The target was the arsenical resistance operon transcriptional repressor ArsD from Pleomorphomonas.

Target sequence: MKIELYDRPTCCSRTVDPALFRVAEDLRLIAKCGVEVSRYSLARTPQAFTANAEVLKEMGTTMERLPITVVDGRIVAIGRYLSREELAQAIDIKLEC

Starting minibinder sequence: SDQEQIRFLRRLARTILRRIREVAAGNFSPREFLRRMNRLIREAQRAIRRIERLLADPRLSERDRRQLMALEKIFLERIIIILLNILKMIEANQ

Predicted structure:
Amino acid sequence: MKIELYDRPTCCSRTVDPALFRVAEDLRLIAKCGVEVSRYSLARTPQAFTANAEVLKEMGTTMERLPITVVDGRIVAIGRYLSREELAQAIDIKLEC
Amino acid sequence: SDQEQIRFLRRLARTILRRIREVAAGNFSPREFLRRMNRLIREAQRAIRRIERLLADPRLSERDRRQLMALEKIFLERIIIILLNILKMIEANQ
């Protein structure tokens, strides 16, 4: 089980999304449950975007469609961060590990 | 100063864009083309990291913050994303 988050760069955030304060904690809790978690950004890990052709296609030529969340190679969210409940449901796991 | 850094970063963006066109117009082997394009990605990444370090300073003026955010968008959308799409096209031809 692997979750991959293709982050939106801070330069292009239009508002402070409350989910941003919780995303790092949510992913940490998911990793404690034995799920492999990766976060990618165009600034730090641009090559990760070419490794996933569907992510590159969805992003196109703009960052407006970021963030993109992928679970086991399948895109599950485009343009927003998932809530803790949505993440738990997408990976079909309890977060009380 | 922050304005000197911004001017340098603007020149660097223009230089990288020029180099992308020169590599695209050149007659490089596929291996050398990929090497040169990857080098340009790394240069853009270094510029973005410098911009992000400057943006992390809470004392940064609002004017300089807006200018640096606009520059980071240029490096990401006009350089990084374009180079990734070029590399994807080359991968598809292998």
């Amino acid at each position: 089980m692997k979750i991959e988050l293709y982050d939106r760069p801070t330069c292009c955030s239009r508002t402070v999304d409350p989910a941003l304060f919780r995303v790092a904690e949510d992913l940490r809790l998911i990793a404690k449950c034995g799920v492999e978690v990766s976060r990618y950004s165009l600034a730090r890990t641009p090559q990760a975007f070419t490794a996933n052709a569907e992510v590159l296609k969805e992003m196109g030529t703009t960052m407006e469609r970021l963030p993109i969340t992928v679970v086991d190679g399948r895109i599950v969210a485009i343009g927003r961060y998932l809530s803790r409940e949505e993440l738990a449901q997408a990976i079909d796991i309890k977060l009380e590990c | 100063s922050d304005q000197e850094q911004i001017r340098f970063l603007r020149r660097l963006a223009r230089t990288i864009l020029r180099r992308i066109r020169e590599v695209a117009a050149g007659n490089f082997s596929p291996r050398e083309f990929l090497r040169r394009m990857n080098r340009l990605i790394r240069e853009a990444q270094r510029a973005i990291r410098r911009i992000e370090r400057l943006l992390a300073d809470p004392r940064l003026s609002e004017r300089d913050r807006r200018q640096l955010m606009a520059l980071e968008k240029i490096f990401l959308e006009r350089i990084i994303i374009i180079l990734l799409n070029i590399l994807k096209m080359i991968e598809a031809n292998q």

All structures and binding effects described here were computed, and none was measured.

The first variant combined F33K and E77D. Binder Phe33, in helix 2, had no stable target contact, while Glu77, in helix 3, lay against target Thr62 and Met63, hydrogen bonding to Thr62 and the Met63 backbone. Where these edits were made, the binder's predicted affinity climbed, and the variant became the running best. Lys33 also stayed off the target. The shorter Asp77 kept its hold on Met63 but released Thr62, and binder Ile48 left target Ala43. The contacts did not explain the gain, and neither edit could be credited alone.

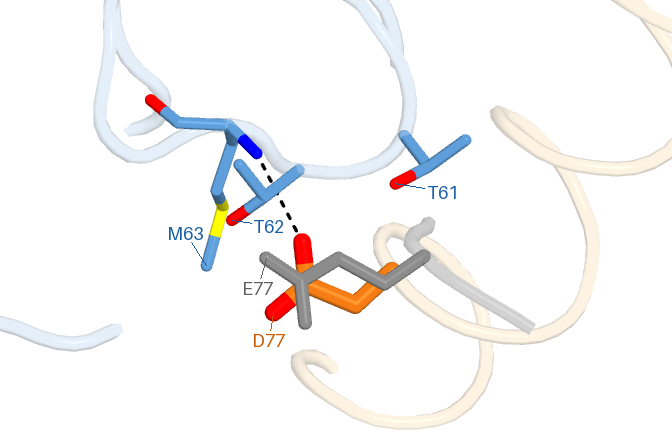
E77D beside target Thr61, Thr62 and Met63, with the old side chain in gray, the new one in orange and target residues in blue. Throughout, dashed lines are the polar contacts of just the one model drawn; a bond that most other predictions lack is treated as absent in the text.

L76I altered a helix 3 leucine that rested against target Pro9, Leu42 and Met63. Carrying L76I, the modelled complex appeared less stable than the running best. Ile76 reached the same residues, so the difference probably lay in shape: isoleucine branches closer to the backbone and may have fitted this nonpolar patch less snugly.

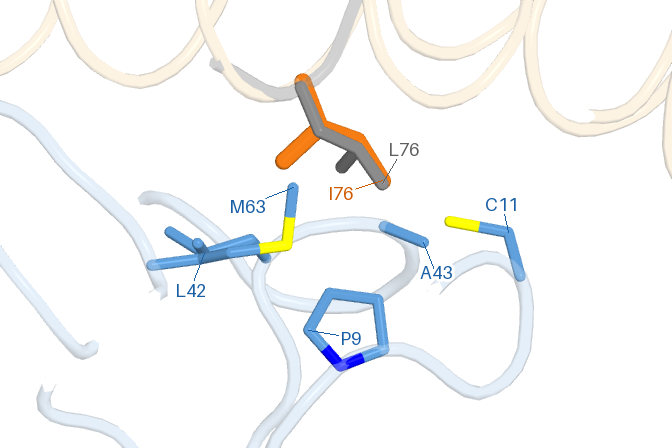
L76I with target Pro9, Leu42 and Met63.

D77F and I81T came together in helix 3. Binder Asp77 had hydrogen bonded to the target Met63 backbone, and Ile81 had touched Leu42, Met59, Thr61, Thr62 and Met63. In summary, the pair was a neutral change in predicted binding and was not kept. Phe77 gave up the hydrogen bond but spread across target Pro9, Cys12, Leu42, Thr61, Thr62, Met63 and Leu66, whereas Thr81 only grazed the surface. Added burial at one position may have offset its loss at the other.

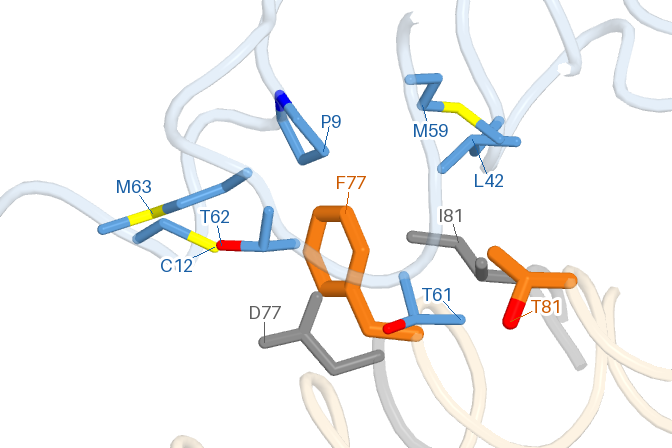
D77F and I81T with target Pro9, Cys12, Leu42, Met59 and Thr61 to Met63.

K73R replaced a helix 3 lysine that lay along target Cys12 and Met63 and formed a salt bridge with Glu64. The variant was predicted to bind as tightly as the running best, and Lys73 was retained. Arg73 reproduced these interactions, suggesting that either long, positively charged side chain could serve.

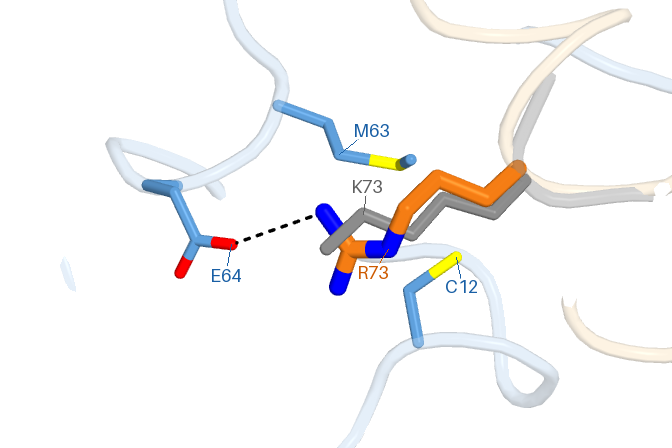
K73R with target Cys12, Met63 and Glu64.

L76Q returned to the binder leucine facing target Pro9, Leu42 and Met63. Where this edit was made, predicted affinity fell steeply. Gln76 no longer reached Leu42, the binder shifted, and the hydrogen bonds from its Gln45 and Asp77 to the backbones of target Arg44 and Met63 disappeared. A polar amide was probably a poor match for this hydrophobic surface.

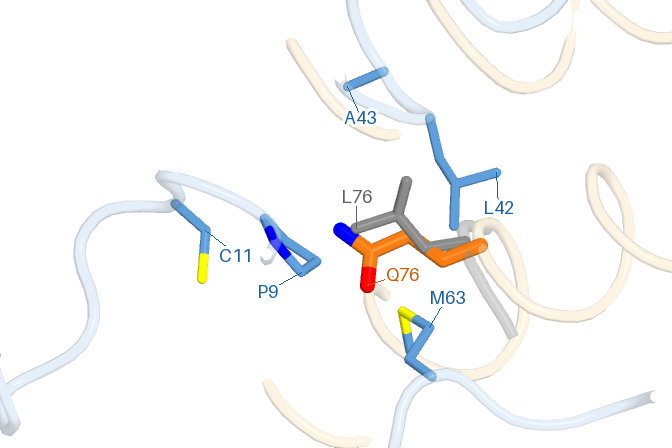
L76Q with target Pro9, Leu42 and Met63.

L84M changed a helix 3 leucine in contact with target Pro46 and Thr50. Carrying L84M, the complex was computed to be less stable than the running best. Met84 extended to target Leu42, Phe49 and Leu56 as well, but binder Asp77 lost its hydrogen bond to Met63. Accommodating the longer side chain may have disturbed the fit further along the helix.

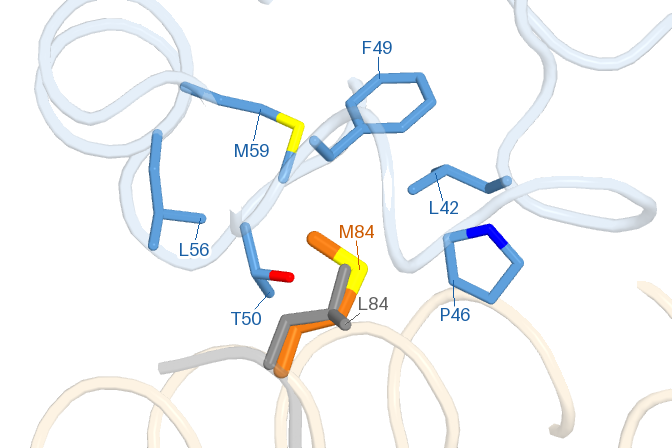
L84M with target Leu42, Pro46, Phe49, Thr50 and Leu56.

Q45Y lay in helix 2, where the glutamine hydrogen bonded to the backbone of target Ala43 and Arg44 and leaned on Pro46. The predicted result for Q45Y was a large setback. Tyr45 touched only Ala43, and the binder moved, separating its Asp77 from target Met63 and its Ile81 from Leu42. The bulky ring apparently could not replace an amide that tied helix 2 to the target loop.

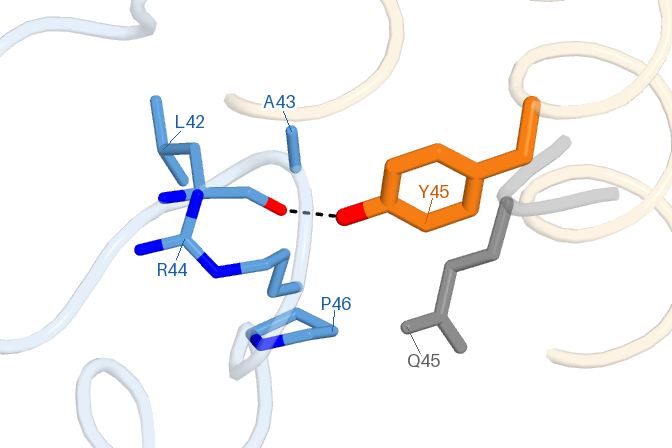
Q45Y with target Ala43, Arg44 and Pro46.

L87A shortened a helix 3 leucine that had no persistent target contact. The variant was predicted to bind less tightly than the running best. Ala87 made no steady contact either, leaving the loss unexplained by the interface. A larger side chain may have helped support the binder's own fold.

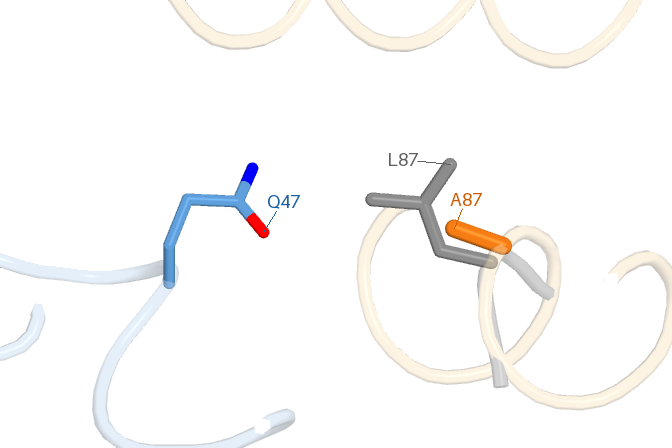
L87A near target Gln47.

L76H and I80K were paired in helix 3. Binder Leu76 had covered target Pro9, Leu42 and Met63, and Ile80 had touched Leu42. Where both edits were made, predicted affinity slipped. The binder repositioned, placing His76 against target Pro9, Cys11 and Ala43, and Lys80 against Met59, Thr61 and Met63, with a hydrogen bond to the Thr61 backbone. Neither polar replacement contacted Leu42, a plausible cost, although their effects could not be separated.

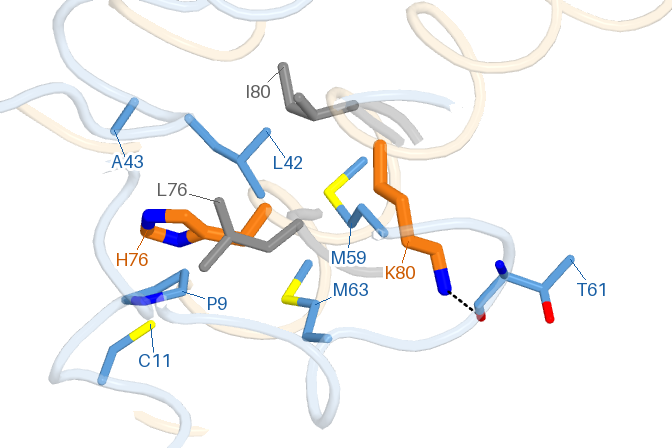
L76H and I80K with target Pro9, Cys11, Leu42, Ala43, Met59, Thr61 and Met63.

M69S and L87Y lay far apart on helix 3. Binder Met69 had only brushed target Cys11 and Cys12, and Leu87 had no lasting contact. Carrying both edits, the modelled complex appeared about as stable as the running best, which stayed in place. Ser69 lost touch with the target, while Tyr87 reached Thr50. Both changes may have been minor, or they may have cancelled.

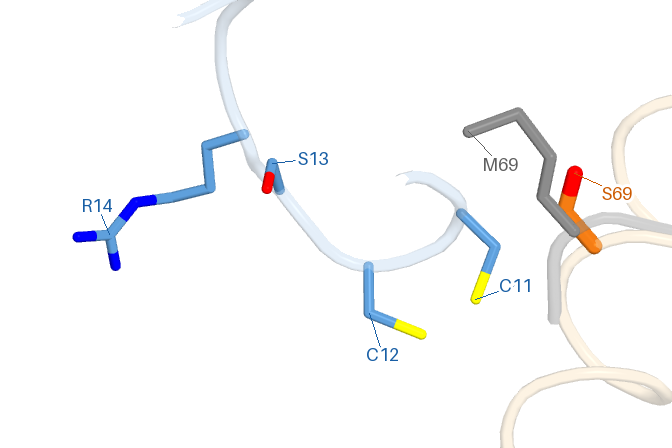
M69S near target Cys11, Cys12, Ser13 and Arg14.

M69Q changed the same binder methionine, with its faint contact to target Cys11 and Cys12. In summary, M69Q was predicted to be neutral and was not adopted. Gln69 just skimmed Cys11, suggesting that this peripheral position did not need a hydrophobic side chain.

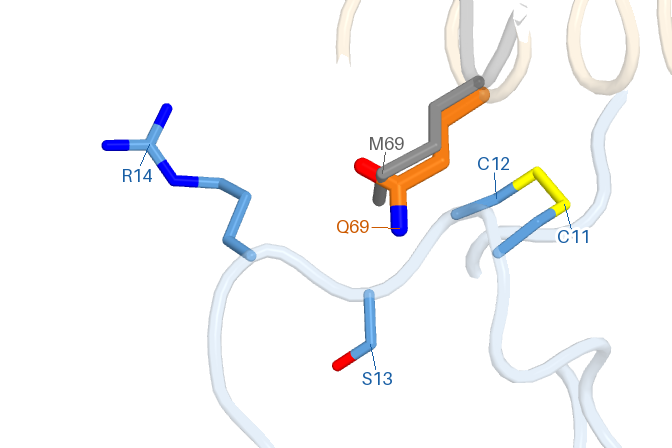
M69Q near target Cys11, Cys12, Ser13 and Arg14.

I81L altered the helix 3 isoleucine touching target Leu42, Met59, Thr61, Thr62 and Met63. The variant was predicted to bind more tightly and became the running best. Leu81 kept only Met59, Thr61 and Thr62. Binder Leu84 gained target Leu56, while the hydrogen bonds to the Arg44 and Met63 backbones were lost. The contacts offered no clear reason for the gain, but leucine favors helices more than isoleucine does and may have seated helix 3 more comfortably.

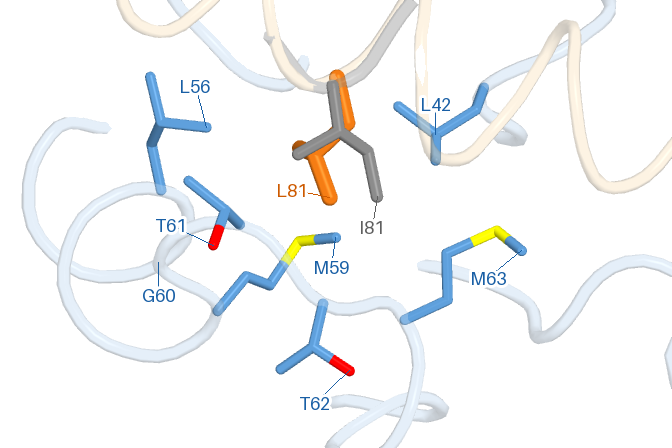
I81L with target Leu42, Leu56 and Met59 to Met63.

N38S and I41E were both in helix 2, where Asn38 hydrogen bonded to target Gln47 and Ile41 rested on Pro46. Where these edits were made, predicted affinity dropped sharply. Neither replacement held a steady contact, and binder Gln45 lost its hydrogen bond to the Ala43 backbone. Serine was probably too short to reach Gln47 and glutamate ill suited to the proline ring, but the share of each was unknown.

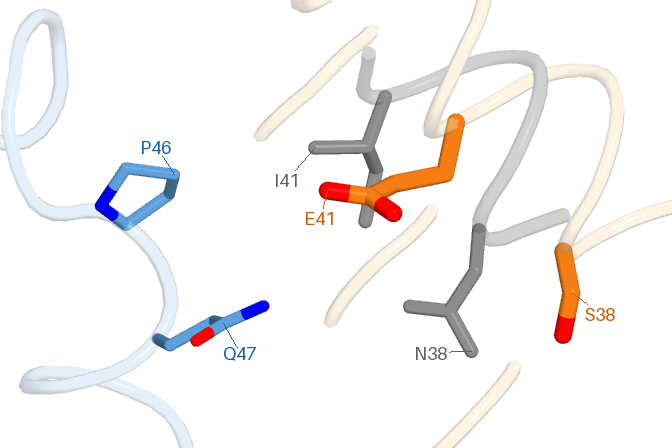
N38S and I41E with target Pro46 and Gln47.

N85Y replaced a helix 3 asparagine that touched target Leu56 and hydrogen bonded to the Gly60 backbone. Carrying N85Y, the modelled complex appeared more stable, making this the running best. Tyr85 itself had no consistent target contact. Instead the binder shifted, bringing its Ile48, Lys73 and Ile80 against target Ala43, Met63 and Leu42, respectively, while its Asn38 left Gln47, Asp77 left Met63 and Leu81 left Met59. The benefit was probably indirect, arising from this new seating.

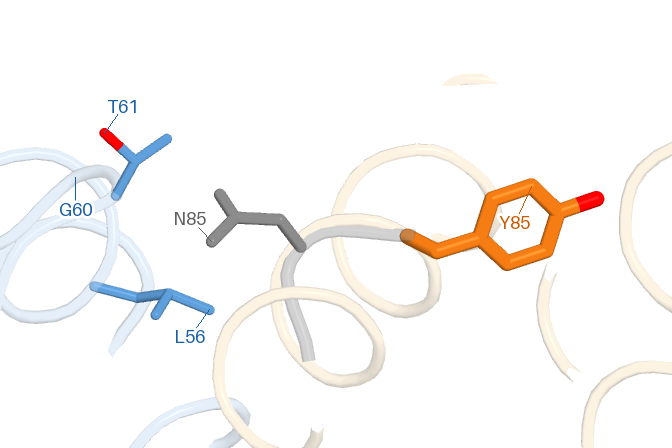
N85Y near target Leu56, Gly60 and Thr61.

E72F changed a helix 3 glutamate lying against target Cys11. The predicted result for E72F was a neutral change, and it was not carried forward. Phe72 also touched Cys11. Nearby contacts were traded, and binder Arg65 approached the like-charged target Arg14. This flexible-looking loop edge seemed to offer an aromatic ring no net advantage.

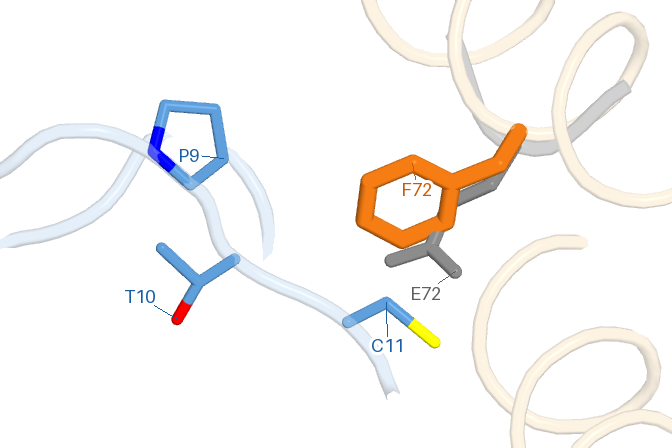
E72F with target Pro9, Thr10 and Cys11.

L84N replaced a binder leucine that now faced target Leu56 and Thr61. The variant was predicted to bind about as tightly as the running best, and Leu84 stayed. Asn84 exchanged those contacts for a hydrogen bond to the target Gly60 backbone, which may have compensated for the lost nonpolar packing.

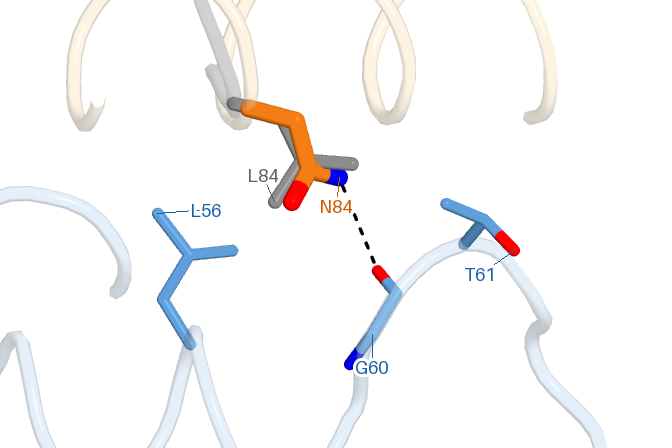
L84N with target Leu56, Gly60 and Thr61.

M69R and L83H were combined in helix 3. Binder Met69 had touched target Cys11, and Leu83 had nestled among Pro46, Phe49, Thr50 and Leu56. Where both edits were made, predicted affinity fell heavily. The complex could not be modelled reliably, so no new contacts could be assigned. A polar ring in the largely hydrophobic site of Leu83 was a plausible cause, although Arg69 may have contributed.

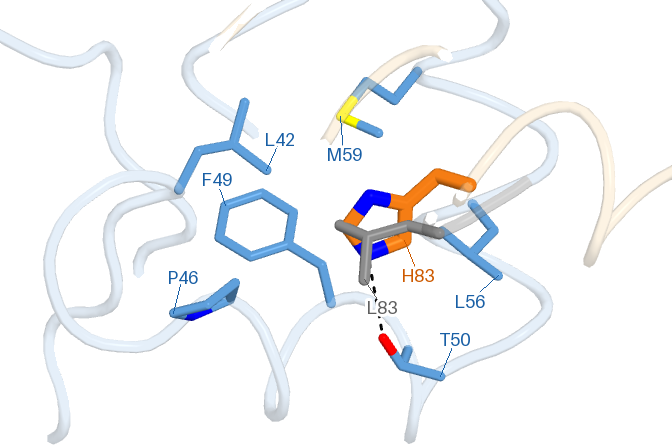
L83H with target Pro46, Phe49, Thr50 and Leu56.

L83V changed only the binder leucine set among target Pro46, Phe49, Thr50 and Leu56. Carrying L83V, the modelled complex appeared far less stable than the running best. Val83 kept Thr50 and Leu56 but fell short of Pro46 and Phe49, and binder Met69 and Lys73 came away from target Cys11 and Met63. The site evidently needed leucine's reach, since nonpolar character alone did not suffice.

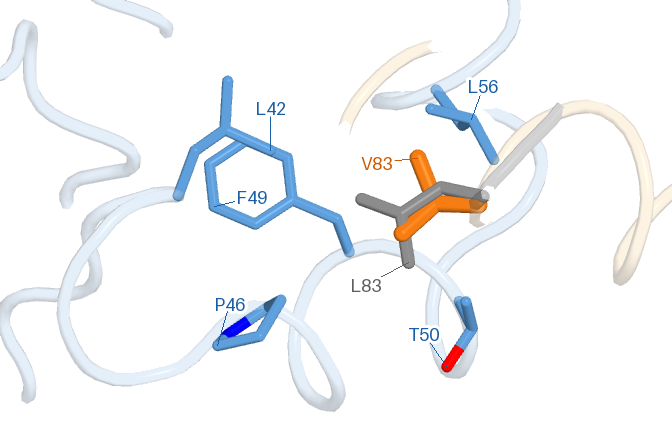
L83V with target Pro46, Phe49, Thr50 and Leu56.

The best design overall carried F33K, E77D, I81L and N85Y. It was predicted to bind far better than the starting design, with a confidently modelled interface.

Final sequence: SDQEQIRFLRRLARTILRRIREVAAGNFSPREKLRRMNRLIREAQRAIRRIERLLADPRLSERDRRQLMALEKIFLDRIILILLYILKMIEANQ

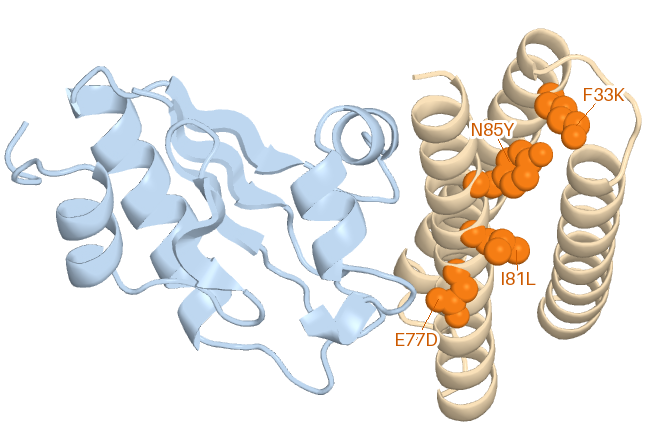
The whole final complex, with the target in pale blue, the binder in pale orange and side chains that differ from the start as orange spheres.

Against ArsD, the predictions favored a well-fitted hydrophobic face on binder helix 3. Leu76 met target Pro9, Leu42, Ala43 and Met63, Leu83 met Pro46, Phe49, Thr50 and Leu56, and Ile80 between them covered Leu42, Met59, Thr61 and Met63. On helix 2, they favored the Gln45 amide for bonding to the Ala43 backbone and, less certainly, nonpolar Ile41 against Pro46. They also preferred leucine to isoleucine at binder position 81, tyrosine to asparagine at 85 and leucine to alanine at 87, apparently through indirect effects. Binder positions 69, 72 and 73 tolerated glutamine, phenylalanine and arginine, respectively, and 84 tolerated asparagine. The predictions argued against polar or β-branched replacements for Leu76 and Leu83, tyrosine at 45 and methionine at 84, and against assuming that more contacts mean tighter binding.